# Varying a minibinder against a Thermococci thiamine-binding domain protein

The target is a thiamine-binding protein domain-containing protein from Thermococci.

Target sequence: MAVAELCLFPLGTESPSVGRYLEPVIEVIEKSGLKYMVCPMGTVVEGSVDEILELVKKCHEAILKAGAKRVVISLKIDDRIDKPLSIEGKLGV

Starting minibinder sequence: VNMNYSVEQRLAAFESVKAAMEAFLDFAIENGLDEPPEYYRREKERFLAYAAEQFEKFERRARLAAQ

Computed backbone of the complex, before any changes:
């Protein structure tokens, strides 16, 4: 299992508001069934690498459907095979 | 499943992401890309304003939870 930091930021939108574009992204994450933690700049997610990459694809589709025409996606995956990672372990709790 | 973590933990999770986005926007401003530098200056202002709003929102929740 891996832990990832996922941030999407829409560029070039007519509205200065970012939040309306991100609401459907958060919804995709919430409906994914993966463990997650919503943070100020994005979402921490726990899953297999395949599950995380599939989630990123769905988030990309969702933000475009919300009206964004350009998006920067930042993804940082921490994965190890010798023992499991978790959001709790990564945050030291 | 939404994990139930403290606001301080949530605030700590994304400092590197903020720095990476700033570095990209600074690079685009300095070196030029597919848009003029002023496009990326405007996007940097939007990004920083959004970041500040989000961090204050989460900090406010921490203050209320501590009462």

All structures and binding outcomes described here are computed predictions, not measurements.

## Round 1: Phe24Asp

Phe24Asp leaves predicted affinity about the same, so the starting design remains the running best. In the binder's first helix, Phe24 only grazes target Arg70 and Val72, and aspartate keeps just the faint Val72 contact. The ring probably has little to lose here.

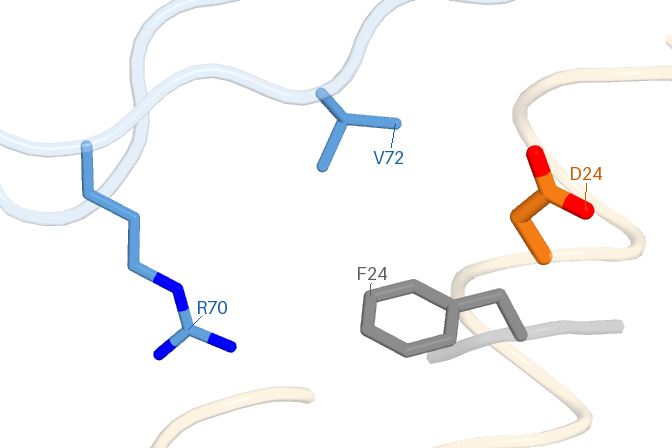
Phe24Asp, with the old side chain in gray, the new one in orange, and target Arg70 and Val72 in blue. Dashes in these pictures mark polar contacts in a single prediction; some don't hold up in repeat predictions, and the text doesn't count them.

## Round 2: Phe47Pro + Phe58Tyr

With Phe47Pro + Phe58Tyr, predicted affinity decreases sharply, and the pair is dropped. Both sites lie in the binder's second helix, where Phe47 rests on target Phe9 and Met41, and Phe58 on target Val38, Cys39 and Pro40. The variant cannot be placed reliably, so its contacts are unknown. Proline removes an aromatic ring and tends to break helices, making it the likelier cause, but the effects are not separated.

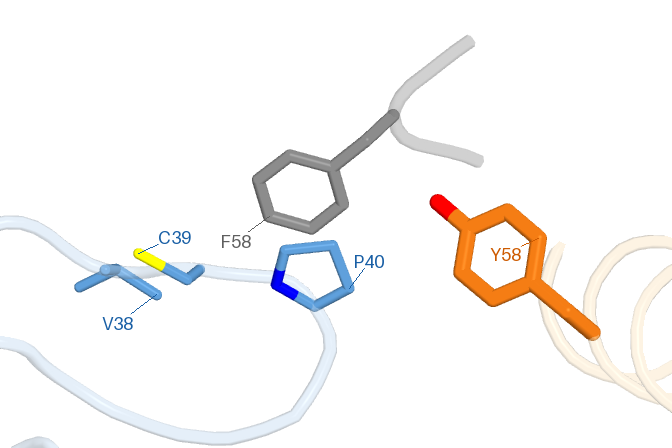
Phe58Tyr overlaid on the earlier pose, beside target Val38, Cys39 and Pro40.

## Round 3: Met3Leu

Met3Leu makes no appreciable difference to predicted affinity and is not kept. This residue in the binder's opening loop trades contact with target Lys35 for contact with target Ile87. Its backbone still hydrogen-bonds to that of target Tyr36, which may be why either side chain serves.

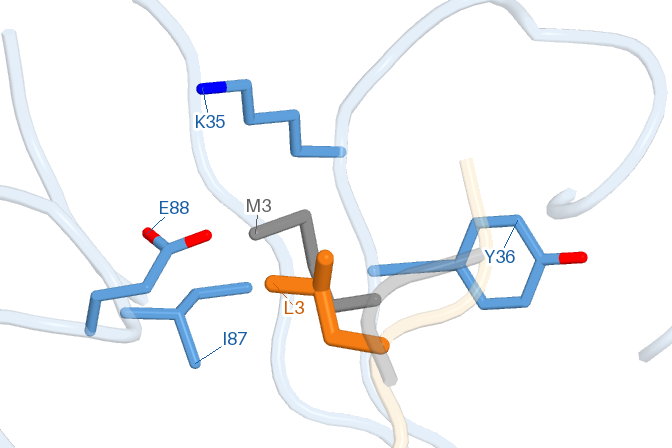
Met3Leu with target Lys35, Tyr36, Ile87 and Glu88.

## Round 4: Val1Asn + Leu25Phe

Predicted affinity increases with Val1Asn + Leu25Phe, and this variant becomes the running best. At the binder's tip, Val1 makes only backbone hydrogen bonds, to target Leu34 and Tyr36. Asparagine bonds to the backbone of target Gly33, Leu34 and Tyr36 and lies against Leu34, Lys35 and Tyr36, although binder Met3 loses its contacts nearby.

In the binder's first helix, Leu25 has no lasting contact, whereas the larger phenylalanine reaches the hydrophobic target residues Phe9 and Leu11. Either mutation, or both, could supply the gain.

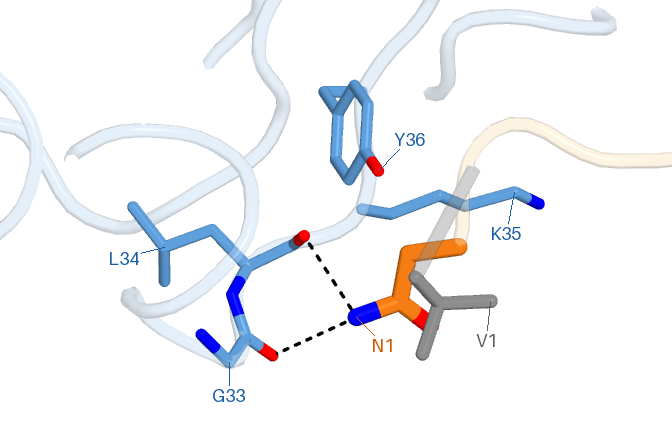
Val1Asn with target Gly33, Leu34, Lys35 and Tyr36.

## Round 5: Asn2Gln

Asn2Gln leaves predicted affinity essentially level, and the running best stands. In the binder's loop, Asn2 touches target Tyr36 and Val38 and hydrogen-bonds to the Val38 backbone. The longer glutamine retains only the Tyr36 contact, suggesting that the bond is dispensable.

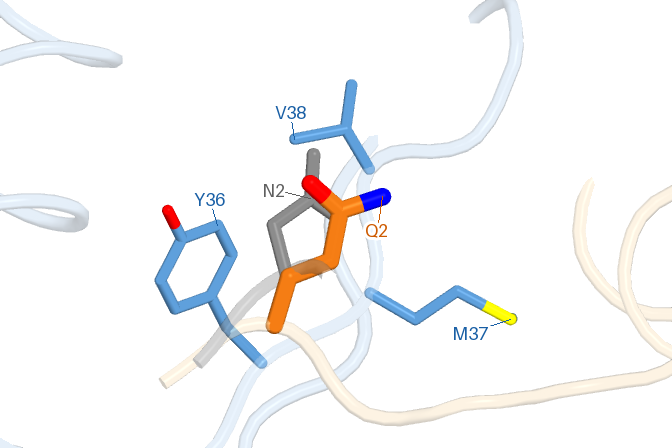
Asn2Gln with target Tyr36, Met37 and Val38.

## Round 6: Arg46Asn

Predicted affinity holds steady with Arg46Asn, which is not carried forward. From the binder's second helix, Arg46 lies against target Phe9 and Pro16 and hydrogen-bonds to target Thr13 and the backbone of Pro10 and Pro16. The shorter asparagine merely brushes Phe9 and Pro16. The contacts do not explain why so much can be lost at so little cost.

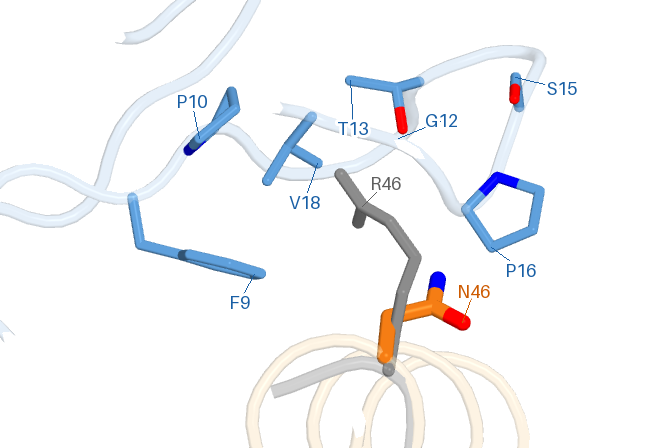
Arg46Asn with target residues including Phe9, Pro10, Thr13 and Pro16.

## Round 7: Tyr40Trp

Tyr40Trp increases predicted affinity and joins the running best. In the binder's second helix, Tyr40 leans on target Arg70 and hydrogen-bonds to it. Tryptophan gives up the bond but stays against Arg70 and also reaches target Leu11. Covering that hydrophobic side chain with a broader ring appears to be worth more than the hydrogen bond.

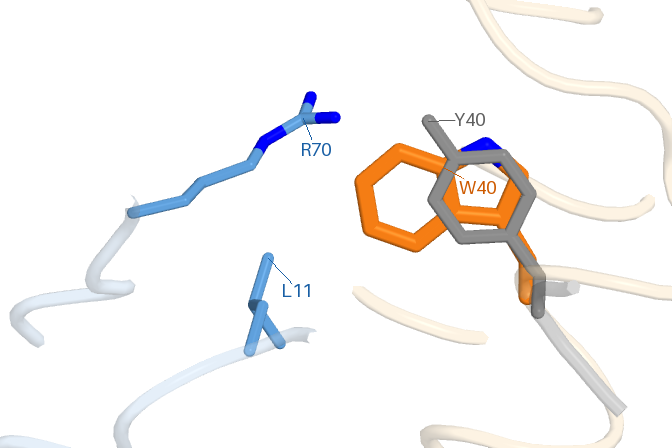
Tyr40Trp with target Leu11 and Arg70.

## Round 8: Asn2Thr

With Asn2Thr, predicted affinity is about unchanged, so asparagine stays. Like glutamine, threonine keeps the binder's loop against target Tyr36 while losing the contact and hydrogen bond with target Val38. A small, branched polar residue seems to do equally well.

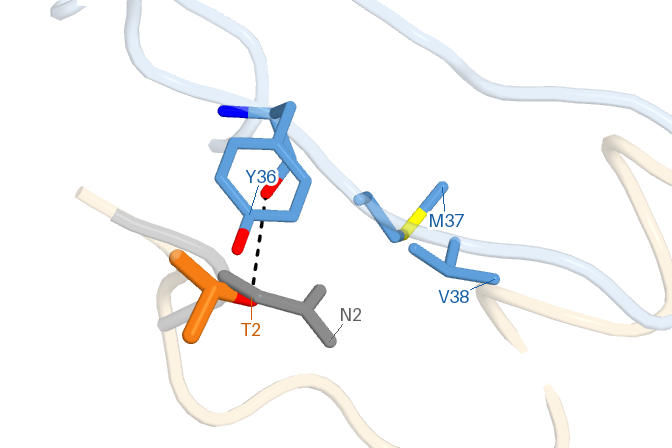
Asn2Thr with target Tyr36, Met37 and Val38.

## Round 9: Gln9Tyr + Phe58Ile

Gln9Tyr + Phe58Ile brings a large decrease in predicted affinity and is discarded. In the binder's first helix, Gln9 touches target Leu91, and tyrosine adds target Met37 and Ile87. At binder position 58, isoleucine keeps target Cys39 and Pro40 but no longer reaches Val38. Among other losses, binder Arg46 leaves target Phe9.

The bulky tyrosine may shift the binder, or isoleucine may be a poor substitute for the ring. Either way, extra contacts at one site do not ensure a better interface.

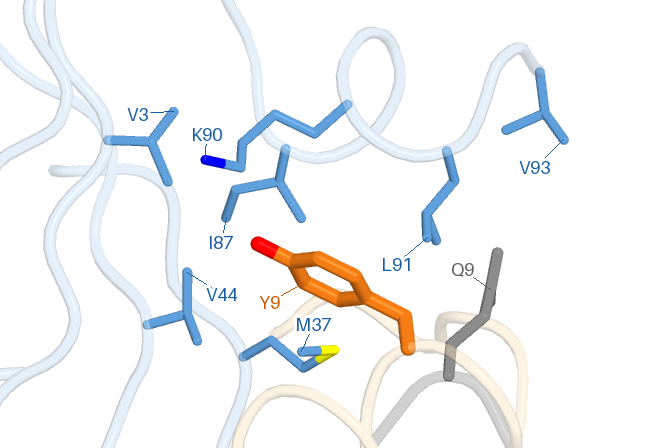
Gln9Tyr with target residues including Met37, Ile87 and Leu91.

## Round 10: Asn2Ile

Asn2Ile has no clear effect on predicted affinity and is set aside. Once again the contact with target Tyr36 survives and those with target Val38 disappear. Binder position 2 thus appears to accept hydrophobic as well as polar side chains.

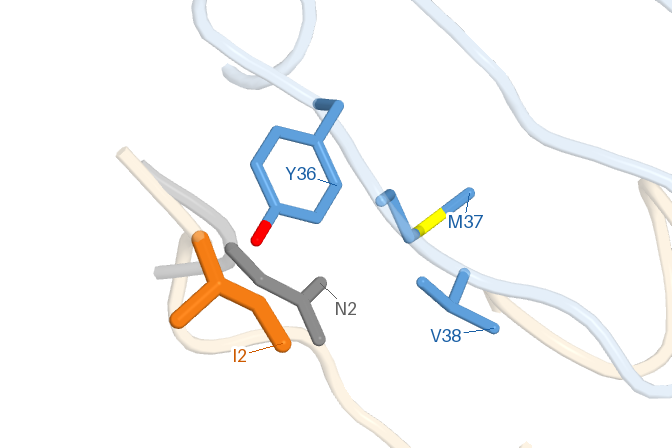
Asn2Ile with target Tyr36, Met37 and Val38.

## Round 11: Tyr5Phe + Val17Leu

Predicted affinity stays much the same with Tyr5Phe + Val17Leu, and neither is kept. In the binder's loop, Tyr5 sits against target Met37, Ile87, Glu88 and Leu91 and hydrogen-bonds to Glu88. Phenylalanine, lacking the hydroxyl, retains only Met37.

At position 17 in the binder's first helix, leucine keeps target Glu5 but exchanges Cys7 and Met41 for Leu6 and Gly42. Both conservative mutations may be harmless, or their effects may cancel.

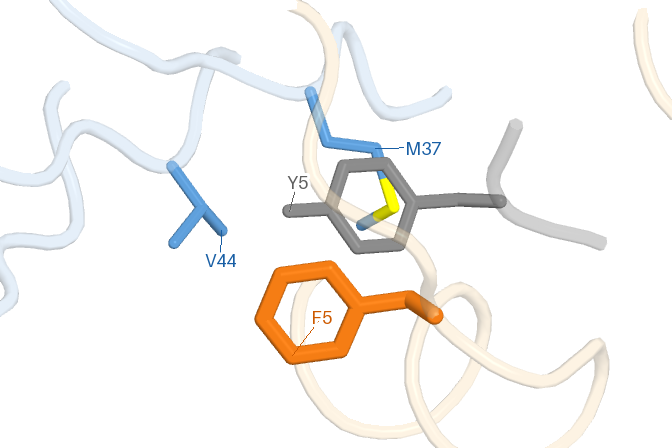
Tyr5Phe with target Met37 and Val44, the old binder overlaid on the new pose.

## Round 12: Phe55Tyr

Phe55Tyr leaves predicted affinity about where it was, and the running best is unchanged. Either ring at this site in the binder's second helix only skims target Pro40, so the added hydroxyl apparently finds no partner.

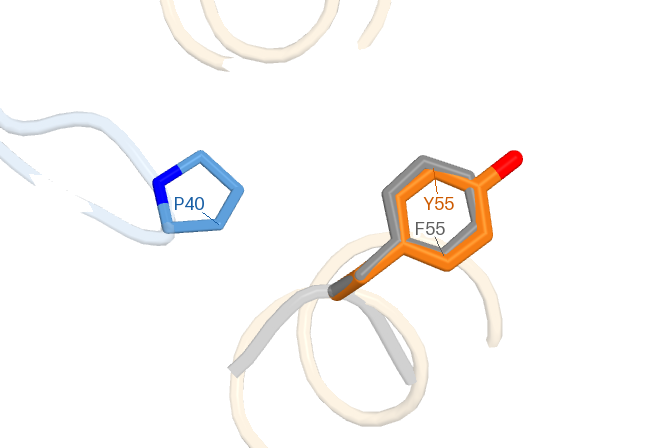
Phe55Tyr beside target Pro40.

## Round 13: Glu43Lys + Arg46Leu

Predicted affinity decreases steeply with Glu43Lys + Arg46Leu, and the pair is rejected. In the binder's second helix, Glu43 rests on target Leu11 and hydrogen-bonds to the backbone of target Gly12, while binder Arg46 engages target Phe9 and Thr13. No dependable bound arrangement emerges for the variant.

The earlier tolerance of Arg46Asn casts suspicion on the charge reversal at position 43. However, leucine differs from asparagine, and neither of these mutations is tested alone.

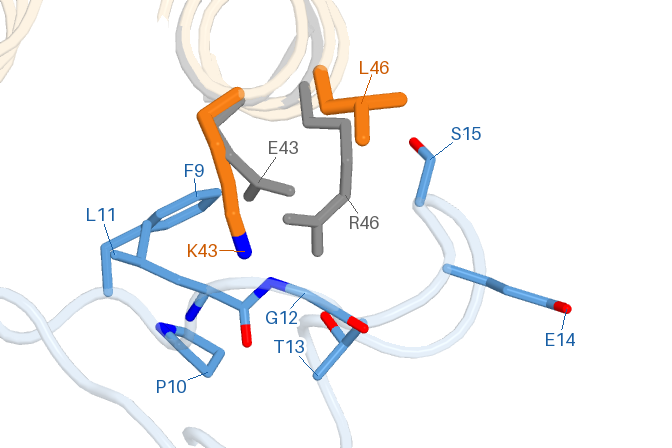
Glu43Lys + Arg46Leu overlaid on the earlier pose, along target residues Phe9 to Ser15.

## Round 14: Arg10Asp

Arg10Asp greatly decreases predicted affinity, so arginine stays. From the binder's first helix, Arg10 stretches across target Met37 and Cys39 and hydrogen-bonds to the backbone of target Val38. Aspartate makes only glancing contact with Met37, Cys39 and Pro40, and binder Asn2 and Tyr5 also lose hydrogen bonds. Its short, acidic side chain cannot donate a bond to a backbone carbonyl, which probably accounts for part of the loss.

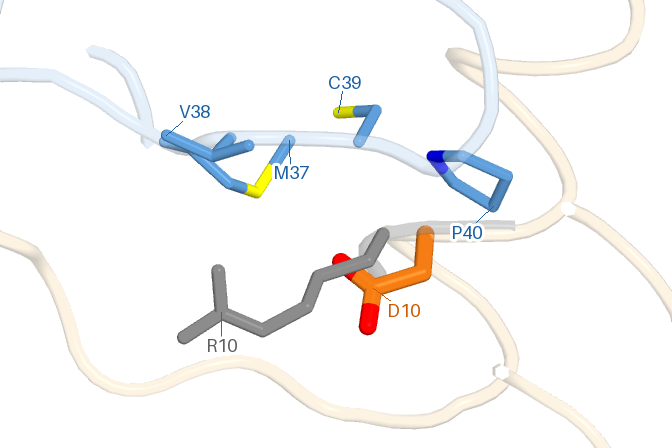
Arg10Asp with target Met37, Val38, Cys39 and Pro40.

## Round 15: Tyr5Trp + Arg10Leu

With Tyr5Trp + Arg10Leu, predicted affinity decreases, and the running best stands. Tryptophan keeps target Met37 and Ile87 but loses Leu91 and Glu88, including the hydrogen bond. Leucine hardly reaches target Val38, Cys39 and Pro40 and cannot replace arginine's bond to the Val38 backbone. This fits a preference for arginine at binder position 10, though the tryptophan may also matter.

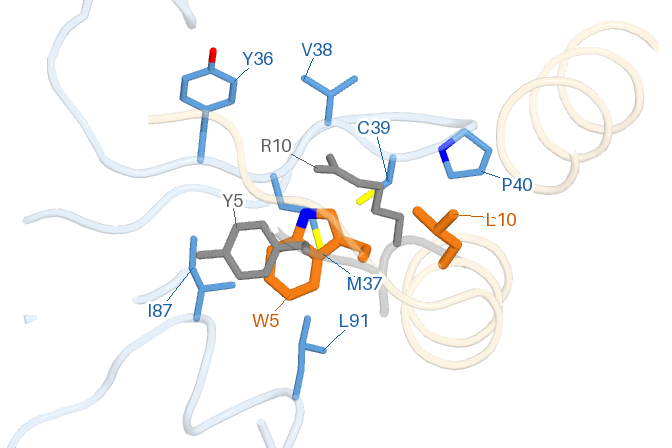
Tyr5Trp + Arg10Leu with target residues Tyr36 to Pro40, Ile87 and Leu91.

## Round 16: Met21Gln

Met21Gln decreases predicted affinity and is not adopted. In the binder's first helix, Met21 nestles against Cys7, Val72 and Ser74 on the target's strands. Glutamine holds only Val72, and binder Ser16 loses its hydrogen bond to target Glu5. Since the two side chains are similar in length, this patch probably prefers methionine's nonpolar end to an amide.

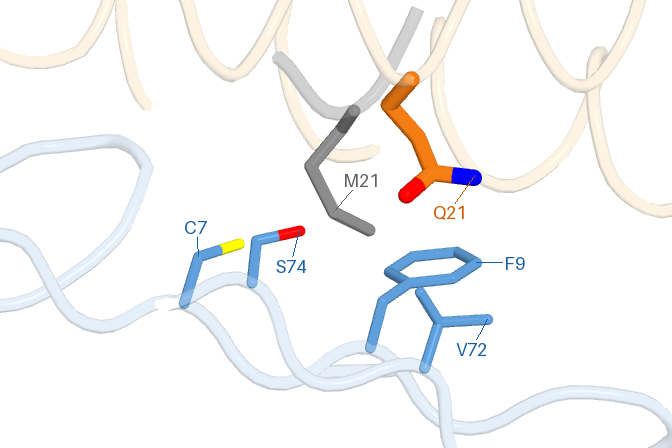
Met21Gln with target Cys7, Phe9, Val72 and Ser74.

## Round 17: Phe55Lys

With Phe55Lys, predicted affinity increases, giving a new running best. Lysine, like phenylalanine, makes only marginal contact with target Pro40. Elsewhere, binder Gln9 gains target Val93, while binder Tyr5 loses target Leu91 and binder Phe58 loses target Cys39. These shifts offer no clear explanation. A charged, helix-friendly residue may suit this peripheral site better than either aromatic ring.

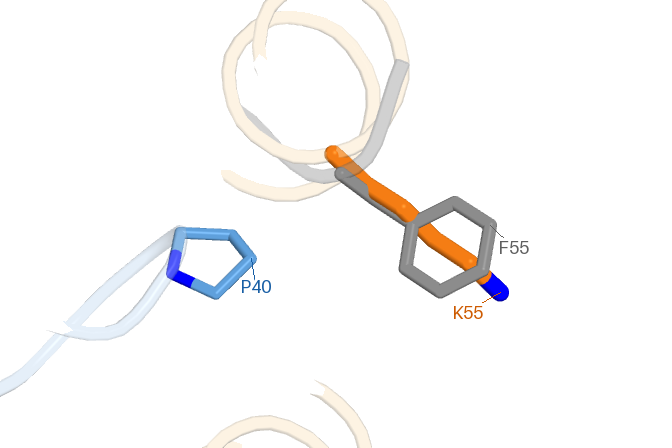
Phe55Lys beside target Pro40.

## Round 18: Phe58Pro

Phe58Pro causes a large decrease in predicted affinity and is dropped. Binder Phe58 lies against target Pro40, whereas proline makes no persistent contact. Proline also lacks the backbone hydrogen that a helix needs, so the cost may reflect a distorted second helix as well as the missing ring.

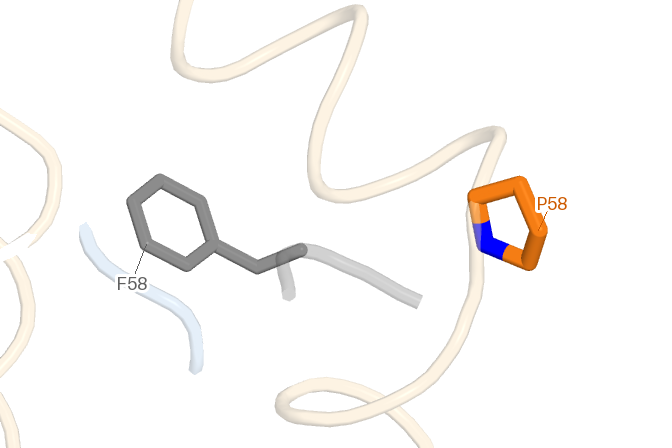
Phe58Pro with the old binder overlaid on the new pose and no target residue near enough to draw.

## Round 19: Phe25Met + Tyr39Phe

Predicted affinity decreases with Phe25Met + Tyr39Phe, so neither is retained. Binder Phe25 contacts target Leu11, while methionine meets target Phe9 instead. In the binder's second helix, Tyr39 lightly touches target Leu11, Gly12 and Arg70, and phenylalanine settles on Gly12 alone. Reduced coverage of Leu11 is a plausible cause, but the loss cannot be assigned to one mutation.

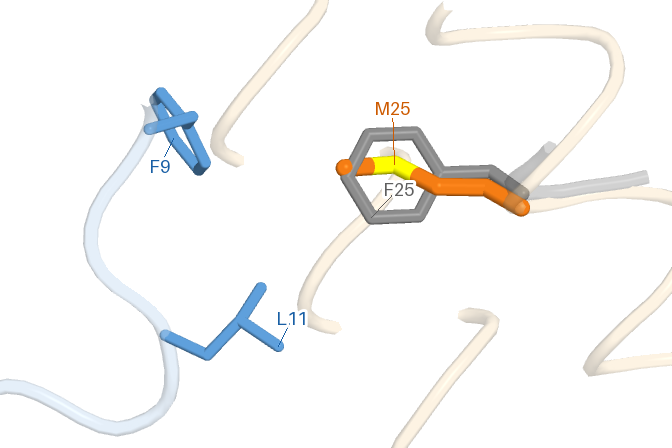
Phe25Met with target Phe9 and Leu11.

## The resulting design: Val1Asn + Leu25Phe + Tyr40Trp + Phe55Lys

The best design overall carries the mutations from rounds 4, 7 and 17. Its predicted affinity is far higher than that of the start, and its interface is modelled with confidence.

Final sequence: NNMNYSVEQRLAAFESVKAAMEAFFDFAIENGLDEPPEYWRREKERFLAYAAEQKEKFERRARLAAQ

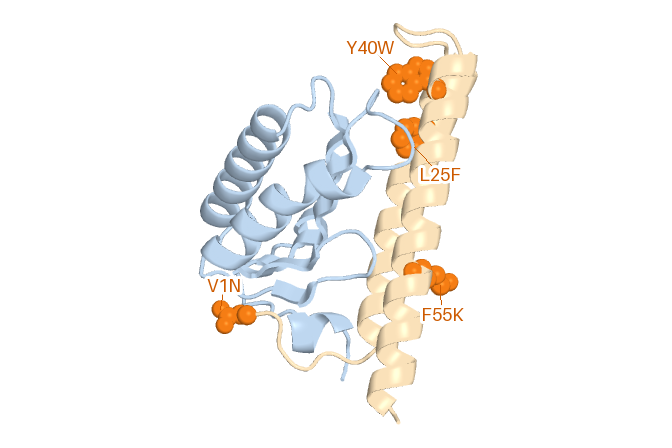
The whole final complex, with the target in pale blue, the binder in pale orange and the side chains that differ from the start as orange spheres.

## What this target wants from a binder

The predictions favor hydrophobic coverage of the target's strands and the loop around its Leu11. Binder position 21 does better with methionine than glutamine against target Cys7, Val72 and Ser74. Binder position 40 favors tryptophan, spanning target Leu11 and Arg70. Binder Phe25 also covers Leu11, although its gain is seen only together with Asn1. Binder Phe47 and Tyr50 lay rings on target Phe9 and Met41, and binder Phe14 and Phe58 on target Pro40. Of these four, only Phe58 is tested alone.

Among polar contacts, the predictions favor a long hydrogen-bond donor, arginine, at binder position 10 to reach the backbone of target Val38. Binder Glu43, bonded to the backbone of target Gly12, is probably worth keeping too. The modelled salt bridge between binder Asp34 and target Arg70 is untested.

Binder positions 2, 3, 24 and 46 tolerate the single mutations tried, and peripheral position 55 favors lysine over an aromatic ring. The predictions argue against proline in the binder's second helix, aspartate at position 10 and glutamine at position 21. They also disfavor the pairs Gln9Tyr + Phe58Ile, Glu43Lys + Arg46Leu, Tyr5Trp + Arg10Leu and Phe25Met + Tyr39Phe, whose individual effects remain unresolved.